# An antibody Fv against the strands of a DUF2158 protein

The surface this antibody covers is made mostly of β-strands, with exposed hydrophobic side chains, charged residues among them and a few loops at the margins. It belongs to a DUF2158 domain-containing protein from Janthinobacterium.

Target sequence: MKQFHEGDIVRVKCGGPAMTVLCIDGDYFPEEENRTAVFCVYEKDQFLFEQAYPECALDIVRYEDA

Starting Fv: VH: QVQLVQSGAEVKKPGSSVKVSCKASGGSVSDGVYSWVRQAPGQGLEWMGWIRPFRGLTNYAQKFQGRVIITADESSNTAYMELNSLKSEDTAVYYCAKFPFSSDSPLIIAFPLDSDIWGQGTMVTVSS VL: DIVLTQTPLSLPVSLGDQASISCRSSQSVDDPDDPTFLHWYLQKPGQSPKLLIYKVSNRASGVPDRFSGSGSGTDFTLKISRVEAEDLGVYFCSQLTVLPITTFGAGTKLELK

H: and L: mark the antibody's heavy and light chains, and unprefixed residues belong to the target. Numbering is sequential along each chain, not by an antibody scheme.

At the start, CDR-H3 runs alongside the target, making backbone hydrogen bonds to Q46, L48, E50 and A52. CDR-H2 sits by L22 and E50, while the light chain reaches V41, E43 and R62. Each round mutates the parent, meaning the best design so far.

All structures are computed, and each mutation's effect is inferred from the predicted interface rather than measured.

## Round 1

H:R55->L comes out far behind in the prediction. This CDR-H2 arginine lies against F39 and forms a salt bridge with E50. Leucine cannot pair with a carboxylate, which plausibly explains the loss, although the variant cannot be placed reliably enough to inspect. The parent stays.

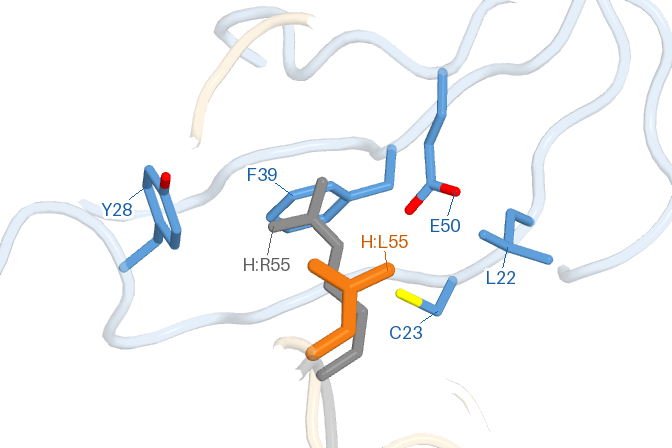
H:R55->L near F39 and E50, with the old side chain gray, the new one orange and target residues blue. Dashes in these pictures mark polar contacts in a single prediction; some don't hold up in repeat predictions, and the text doesn't count them.

## Round 2

With L:V98->L, the modelled interface improves greatly. In CDR-L3, valine touches V41 and L48, whereas leucine spreads over M19, T20, V41, Y42 and E43, probably because its extra reach fills this patch better. The pose adjusts too: L:D33 gains a salt bridge with R11, and H:P106 loses its hydrogen bond to Y28. This becomes the parent.

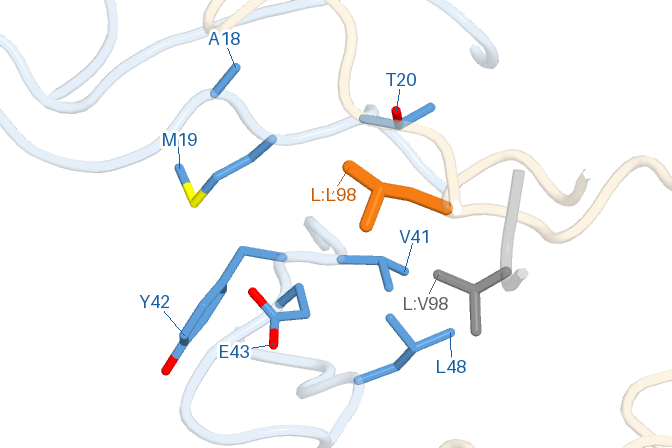
L:V98->L by T20, V41 and Y42, with the old binder laid onto the new pose.

## Round 3

L:Y54->L + L:L98->H falls behind in the prediction. The framework tyrosine rests on Q46, which leucine only grazes, and histidine at L:98 trades broad packing for a glancing touch on T20. A polar ring may suit that patch poorly, but either mutation could be responsible. Neither is kept.

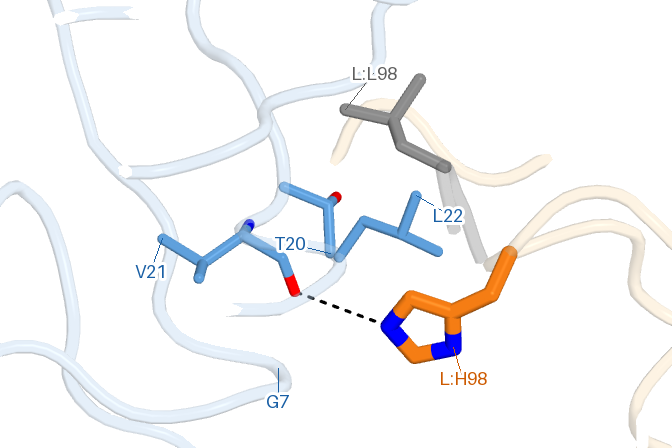
L:L98->H near T20 and L22, with the old binder laid onto the new pose.

## Round 4

Under H:F111->R + L:L99->G, the modelled interface deteriorates sharply. In the parent, H:F111 bonds to the backbone of L48 and covers its side chain, while L:L99 lies on T20 and L22. The variant has no dependable pose. Adding charge at one hydrophobic contact and deleting the side chain at another could each do harm, and both mutations are dropped.

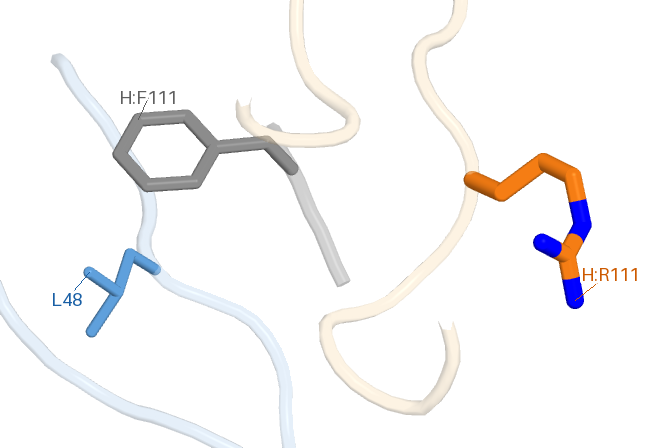
H:F111->R beside L48, with the variant laid onto the parent's pose.

## Round 5

H:I108->T + L:T97->S comes out behind in the prediction. Threonine gives up the isoleucine's packing on F49 and instead hydrogen bonds to Q51, while L:97 has no persistent target contact either way. The polar bond may be poor payment for the hydrophobic contact, though the serine could act indirectly. The parent is unchanged.

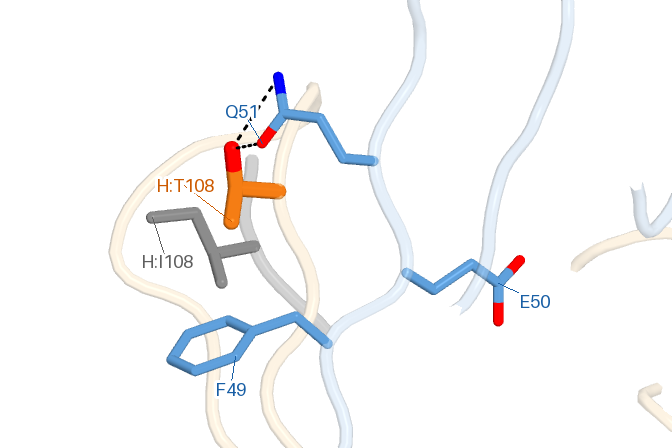
H:I108->T beside F49 and Q51.

## Round 6

The prediction puts H:F111->M + L:D33->Q far behind. Methionine preserves the backbone bond and packing at L48. In CDR-L1, glutamine loses the aspartate's salt bridge with R11 and its contact with V61, turning to A18 and R62. H:R55 also switches from E50 to D25. Disrupted charge pairing may contribute, but the mutations cannot be separated, and both are discarded.

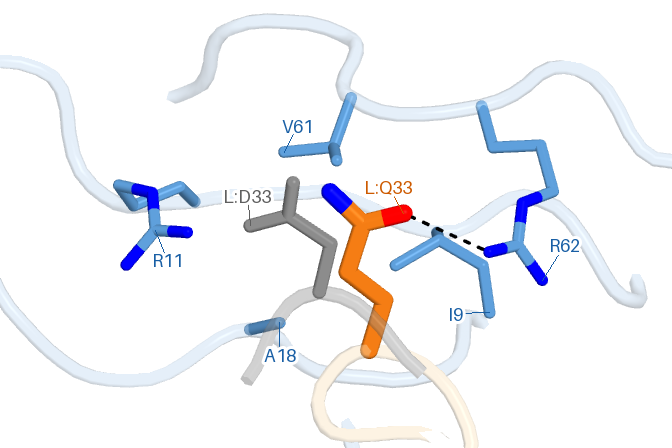
L:D33->Q among R11, A18, V61 and R62.

## Round 7

H:R52->Y + L:P100->L comes out ahead in the prediction. In this parent H:R52 only packs on L22; tyrosine keeps that contact, lies against E50 and hydrogen bonds to it. A ring with a hydroxyl seems well suited to this mixed surface. In CDR-L3, leucine reaches L48 where proline had no lasting contact, although H:F111 stops packing there. The pair shares the credit and is carried forward.

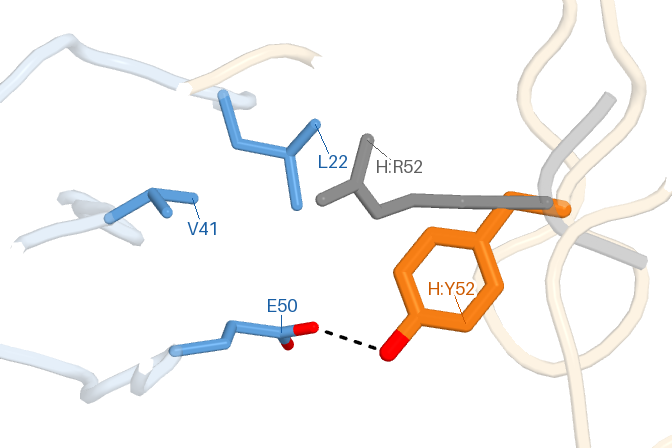
H:R52->Y near L22, V41 and E50.

## Round 8

With H:L57->Y + H:L113->N, the modelled interface deteriorates severely. The parent's H:L57 covers L22 and C23, and H:L113 packs on Q46 and L48 while bonding to the Q46 backbone. Tyrosine may be too bulky or asparagine too polar, but without a trustworthy pose that is conjecture. Both leucines stay.

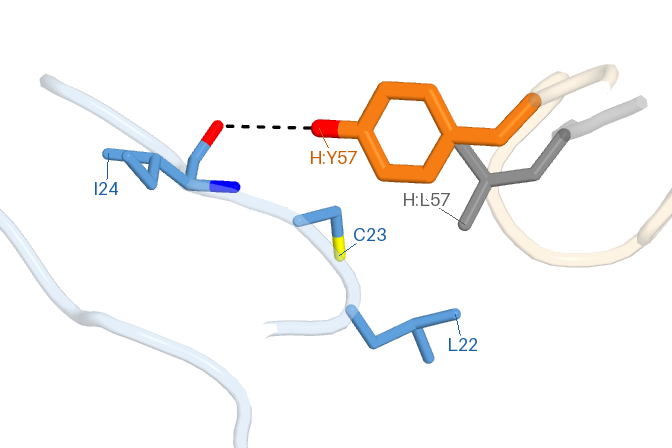
H:L57->Y near L22, C23 and I24.

## Round 9

H:L107->H comes out about level in the prediction. Histidine keeps the leucine's packing on Y28 and backbone bond with A52, and adds a hydrogen bond to Y28. This end of the CDR-H3 contact appears to accept a polar ring without profiting from it, so leucine remains.

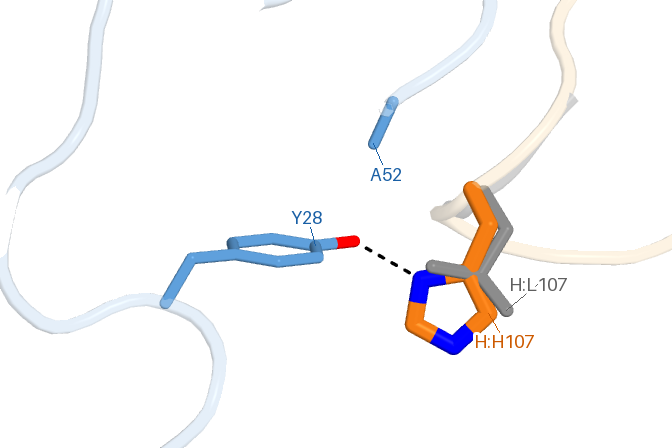
H:L107->H beside Y28 and A52.

## Round 10

The modelled interface deteriorates with L:L100->V. Leucine packs on L48, but the shorter valine makes no stable contact with the target. H:F111 returns to L48, evidently without making up the difference, and L:K55 loses its hold on Q46. This single mutation suggests that reach matters at L:100, and the parent stands.

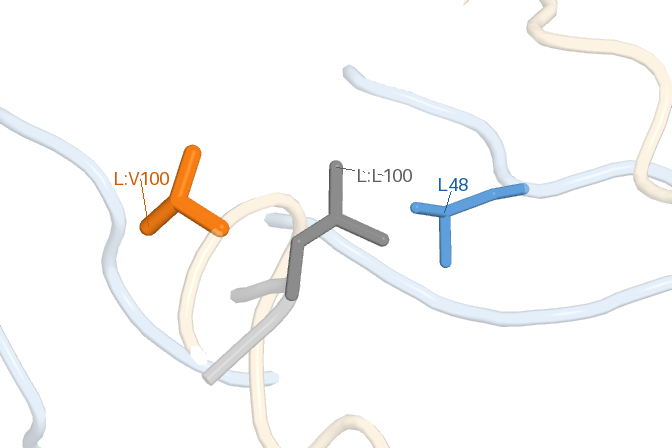
L:L100->V near L48.

## Round 11

L:P35->Y + L:L99->Y lands far behind in the prediction. At L:35, where proline has no regular contact, tyrosine just brushes E43. At L:99, the ring keeps T20 and L22 but exchanges V41 for G7. These modest shifts do not explain so large a drop. Neither tyrosine is retained.

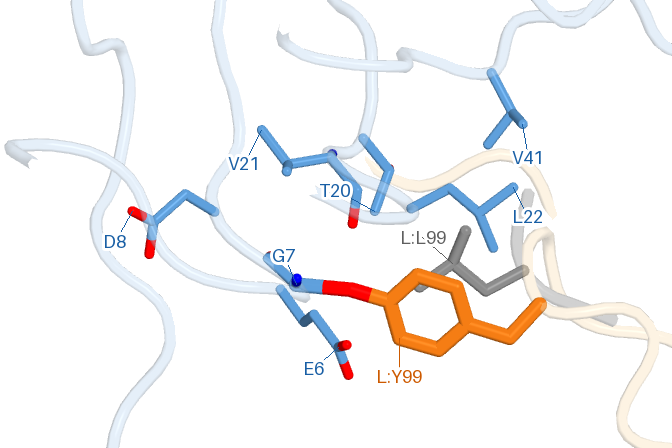
L:L99->Y among G7, T20, L22 and V41.

## Round 12

L:P32->D + L:L100->N comes out behind in the prediction. Proline only skims A18, and aspartate makes no consistent contact. Asparagine, like valine before it, fails to hold L48. CDR-L1 also loses the L:D33 salt bridge with R11 and its packing on I9 and V61, so the damage may come from either loop. The pair is set aside.

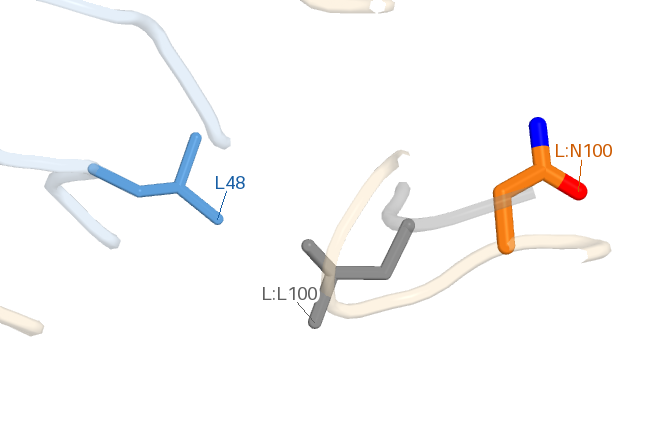
L:L100->N near L48.

## Round 13

L:D34->S leaves the modelled interface essentially unchanged. Aspartate packs on I9 and pairs with R62, whereas serine makes only light contact with I9, T20 and R62. That salt bridge seems dispensable, perhaps because neighbouring aspartates keep the loop acidic. The parent keeps L:D34.

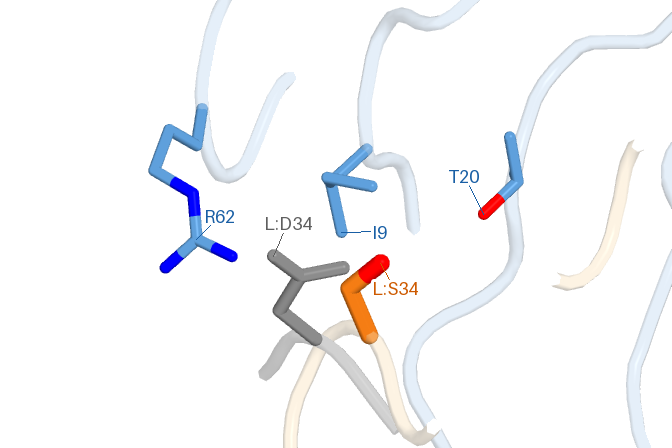
L:D34->S near I9, T20 and R62.

## Round 14

For H:A110->I + L:K55->L, the modelled interface deteriorates markedly. The alanine rests on F49, and the CDR-L2 lysine forms a salt bridge with E43 and a hydrogen bond to Q46. Leucine can make neither bond, and β-branched isoleucine might crowd the paired backbones. The variant's pose is too uncertain to tell which matters, and neither goes forward.

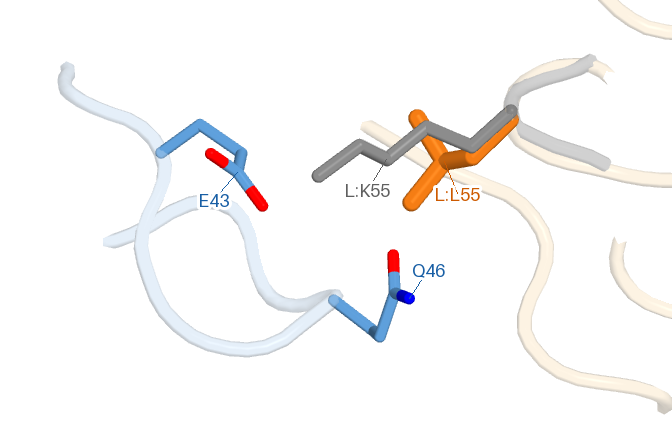
L:K55->L near E43 and Q46, with the variant laid onto the parent's pose.

## Round 15

H:L113->V + L:D33->F trails the parent in the prediction. Valine keeps the Q46 backbone bond but packs on F47 instead of L48. Phenylalanine lies on I9 and V61, giving up the salt bridge with R11. As in round 6, a setback accompanies the loss of this charge, again alongside a second mutation. Both are rejected.

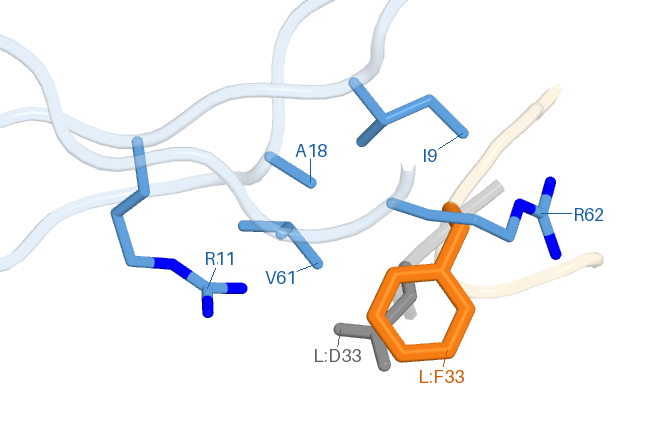
L:D33->F among I9, R11 and V61.

## Round 16

L:P32->I makes no appreciable difference in the prediction. Proline's marginal contact with A18 disappears, and isoleucine finds no lasting partner. The side chain seems to contribute little to this interface, and proline stays.

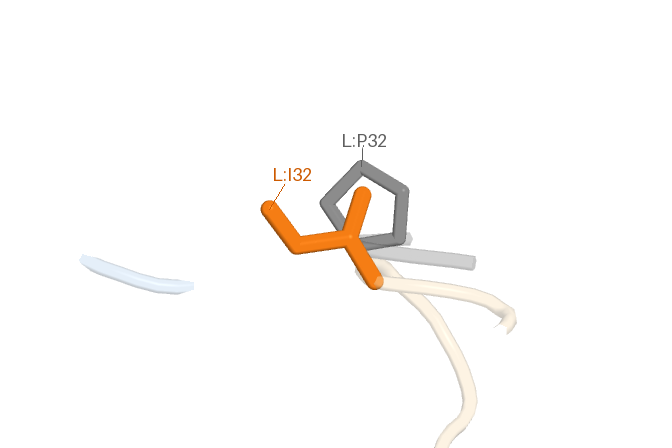
L:P32->I, with no target residue close enough to be drawn.

## Round 17

H:F111->K comes out far behind in the prediction. The backbone bond with L48 is lost, and lysine merely grazes Q46 and F47. The bonds from H:I109 to E50 and H:L107 to A52 go as well, so the strand pairing comes apart. Although phenylalanine does not pack on L48 in this parent, it may support the loop's shape, or a charge may be unwelcome here. It is retained.

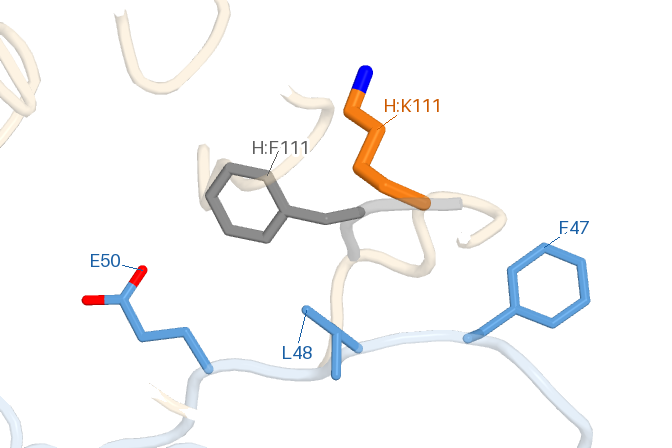
H:F111->K near F47, L48 and E50.

## Round 18

With H:A110->M + L:L100->F, the modelled interface improves. Methionine extends the alanine's contact with F49 to F47, and phenylalanine covers L22 and V41 as well as L48. H:F111 packs on L48 again, while L:K55 lets go of Q46. Both larger side chains plausibly bury more hydrophobic surface, though neither is tested alone. Both are carried forward.

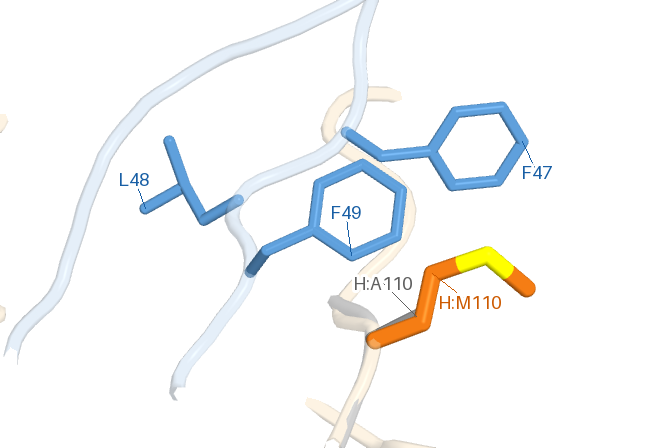
H:A110->M beside F47, L48 and F49.

## What this target wants from a binder

The best design is the one from round 18, carrying H:R52->Y + H:A110->M + L:V98->L + L:P100->F relative to the start. It comes out far ahead of the starting Fv in the prediction, with a confidently modelled interface.

Final Fv: VH: QVQLVQSGAEVKKPGSSVKVSCKASGGSVSDGVYSWVRQAPGQGLEWMGWIYPFRGLTNYAQKFQGRVIITADESSNTAYMELNSLKSEDTAVYYCAKFPFSSDSPLIIMFPLDSDIWGQGTMVTVSS VL: DIVLTQTPLSLPVSLGDQASISCRSSQSVDDPDDPTFLHWYLQKPGQSPKLLIYKVSNRASGVPDRFSGSGSGTDFTLKISRVEAEDLGVYFCSQLTLLFITTFGAGTKLELK

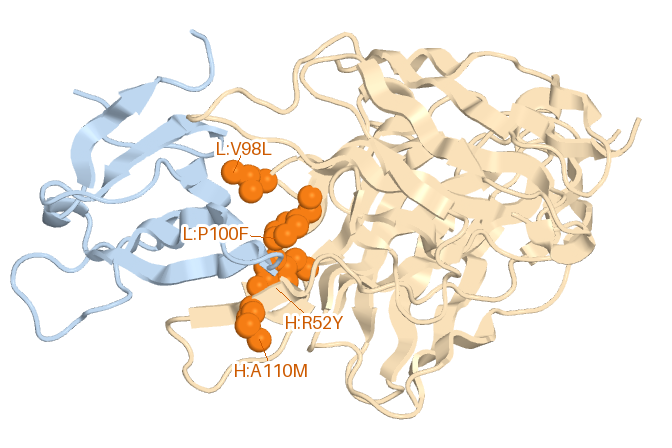
The final complex, with the target pale blue, the binder pale orange and side chains that differ from the start as orange spheres.

The predictions favor a CDR-H3 whose backbone pairs with Q46, L48, E50 and A52, with hydrophobic side chains from H:108 to H:113 covering F47, L48 and F49, notably phenylalanine at H:111. They also favor nonpolar CDR-L3 residues long enough to cover T20, L22, V41 and L48: leucine at L:98 and L:99, and leucine or phenylalanine at L:100.

Around this core, the models prefer complementary polar groups, most clearly H:R55 against E50. H:Y52 on E50, L:K55 on E43 and L:D33 on R11 fit the same pattern, though their evidence comes from paired mutations, as does that for H:M110. H:107, L:32 and L:34 tolerate the substitutions tried, with no predicted gain.

The computed results argue against a positive charge at H:111, valine at L:98 or L:100, and removing the charge at H:55. More tentatively, they discourage trading hydrophobic packing in the core for polar side chains.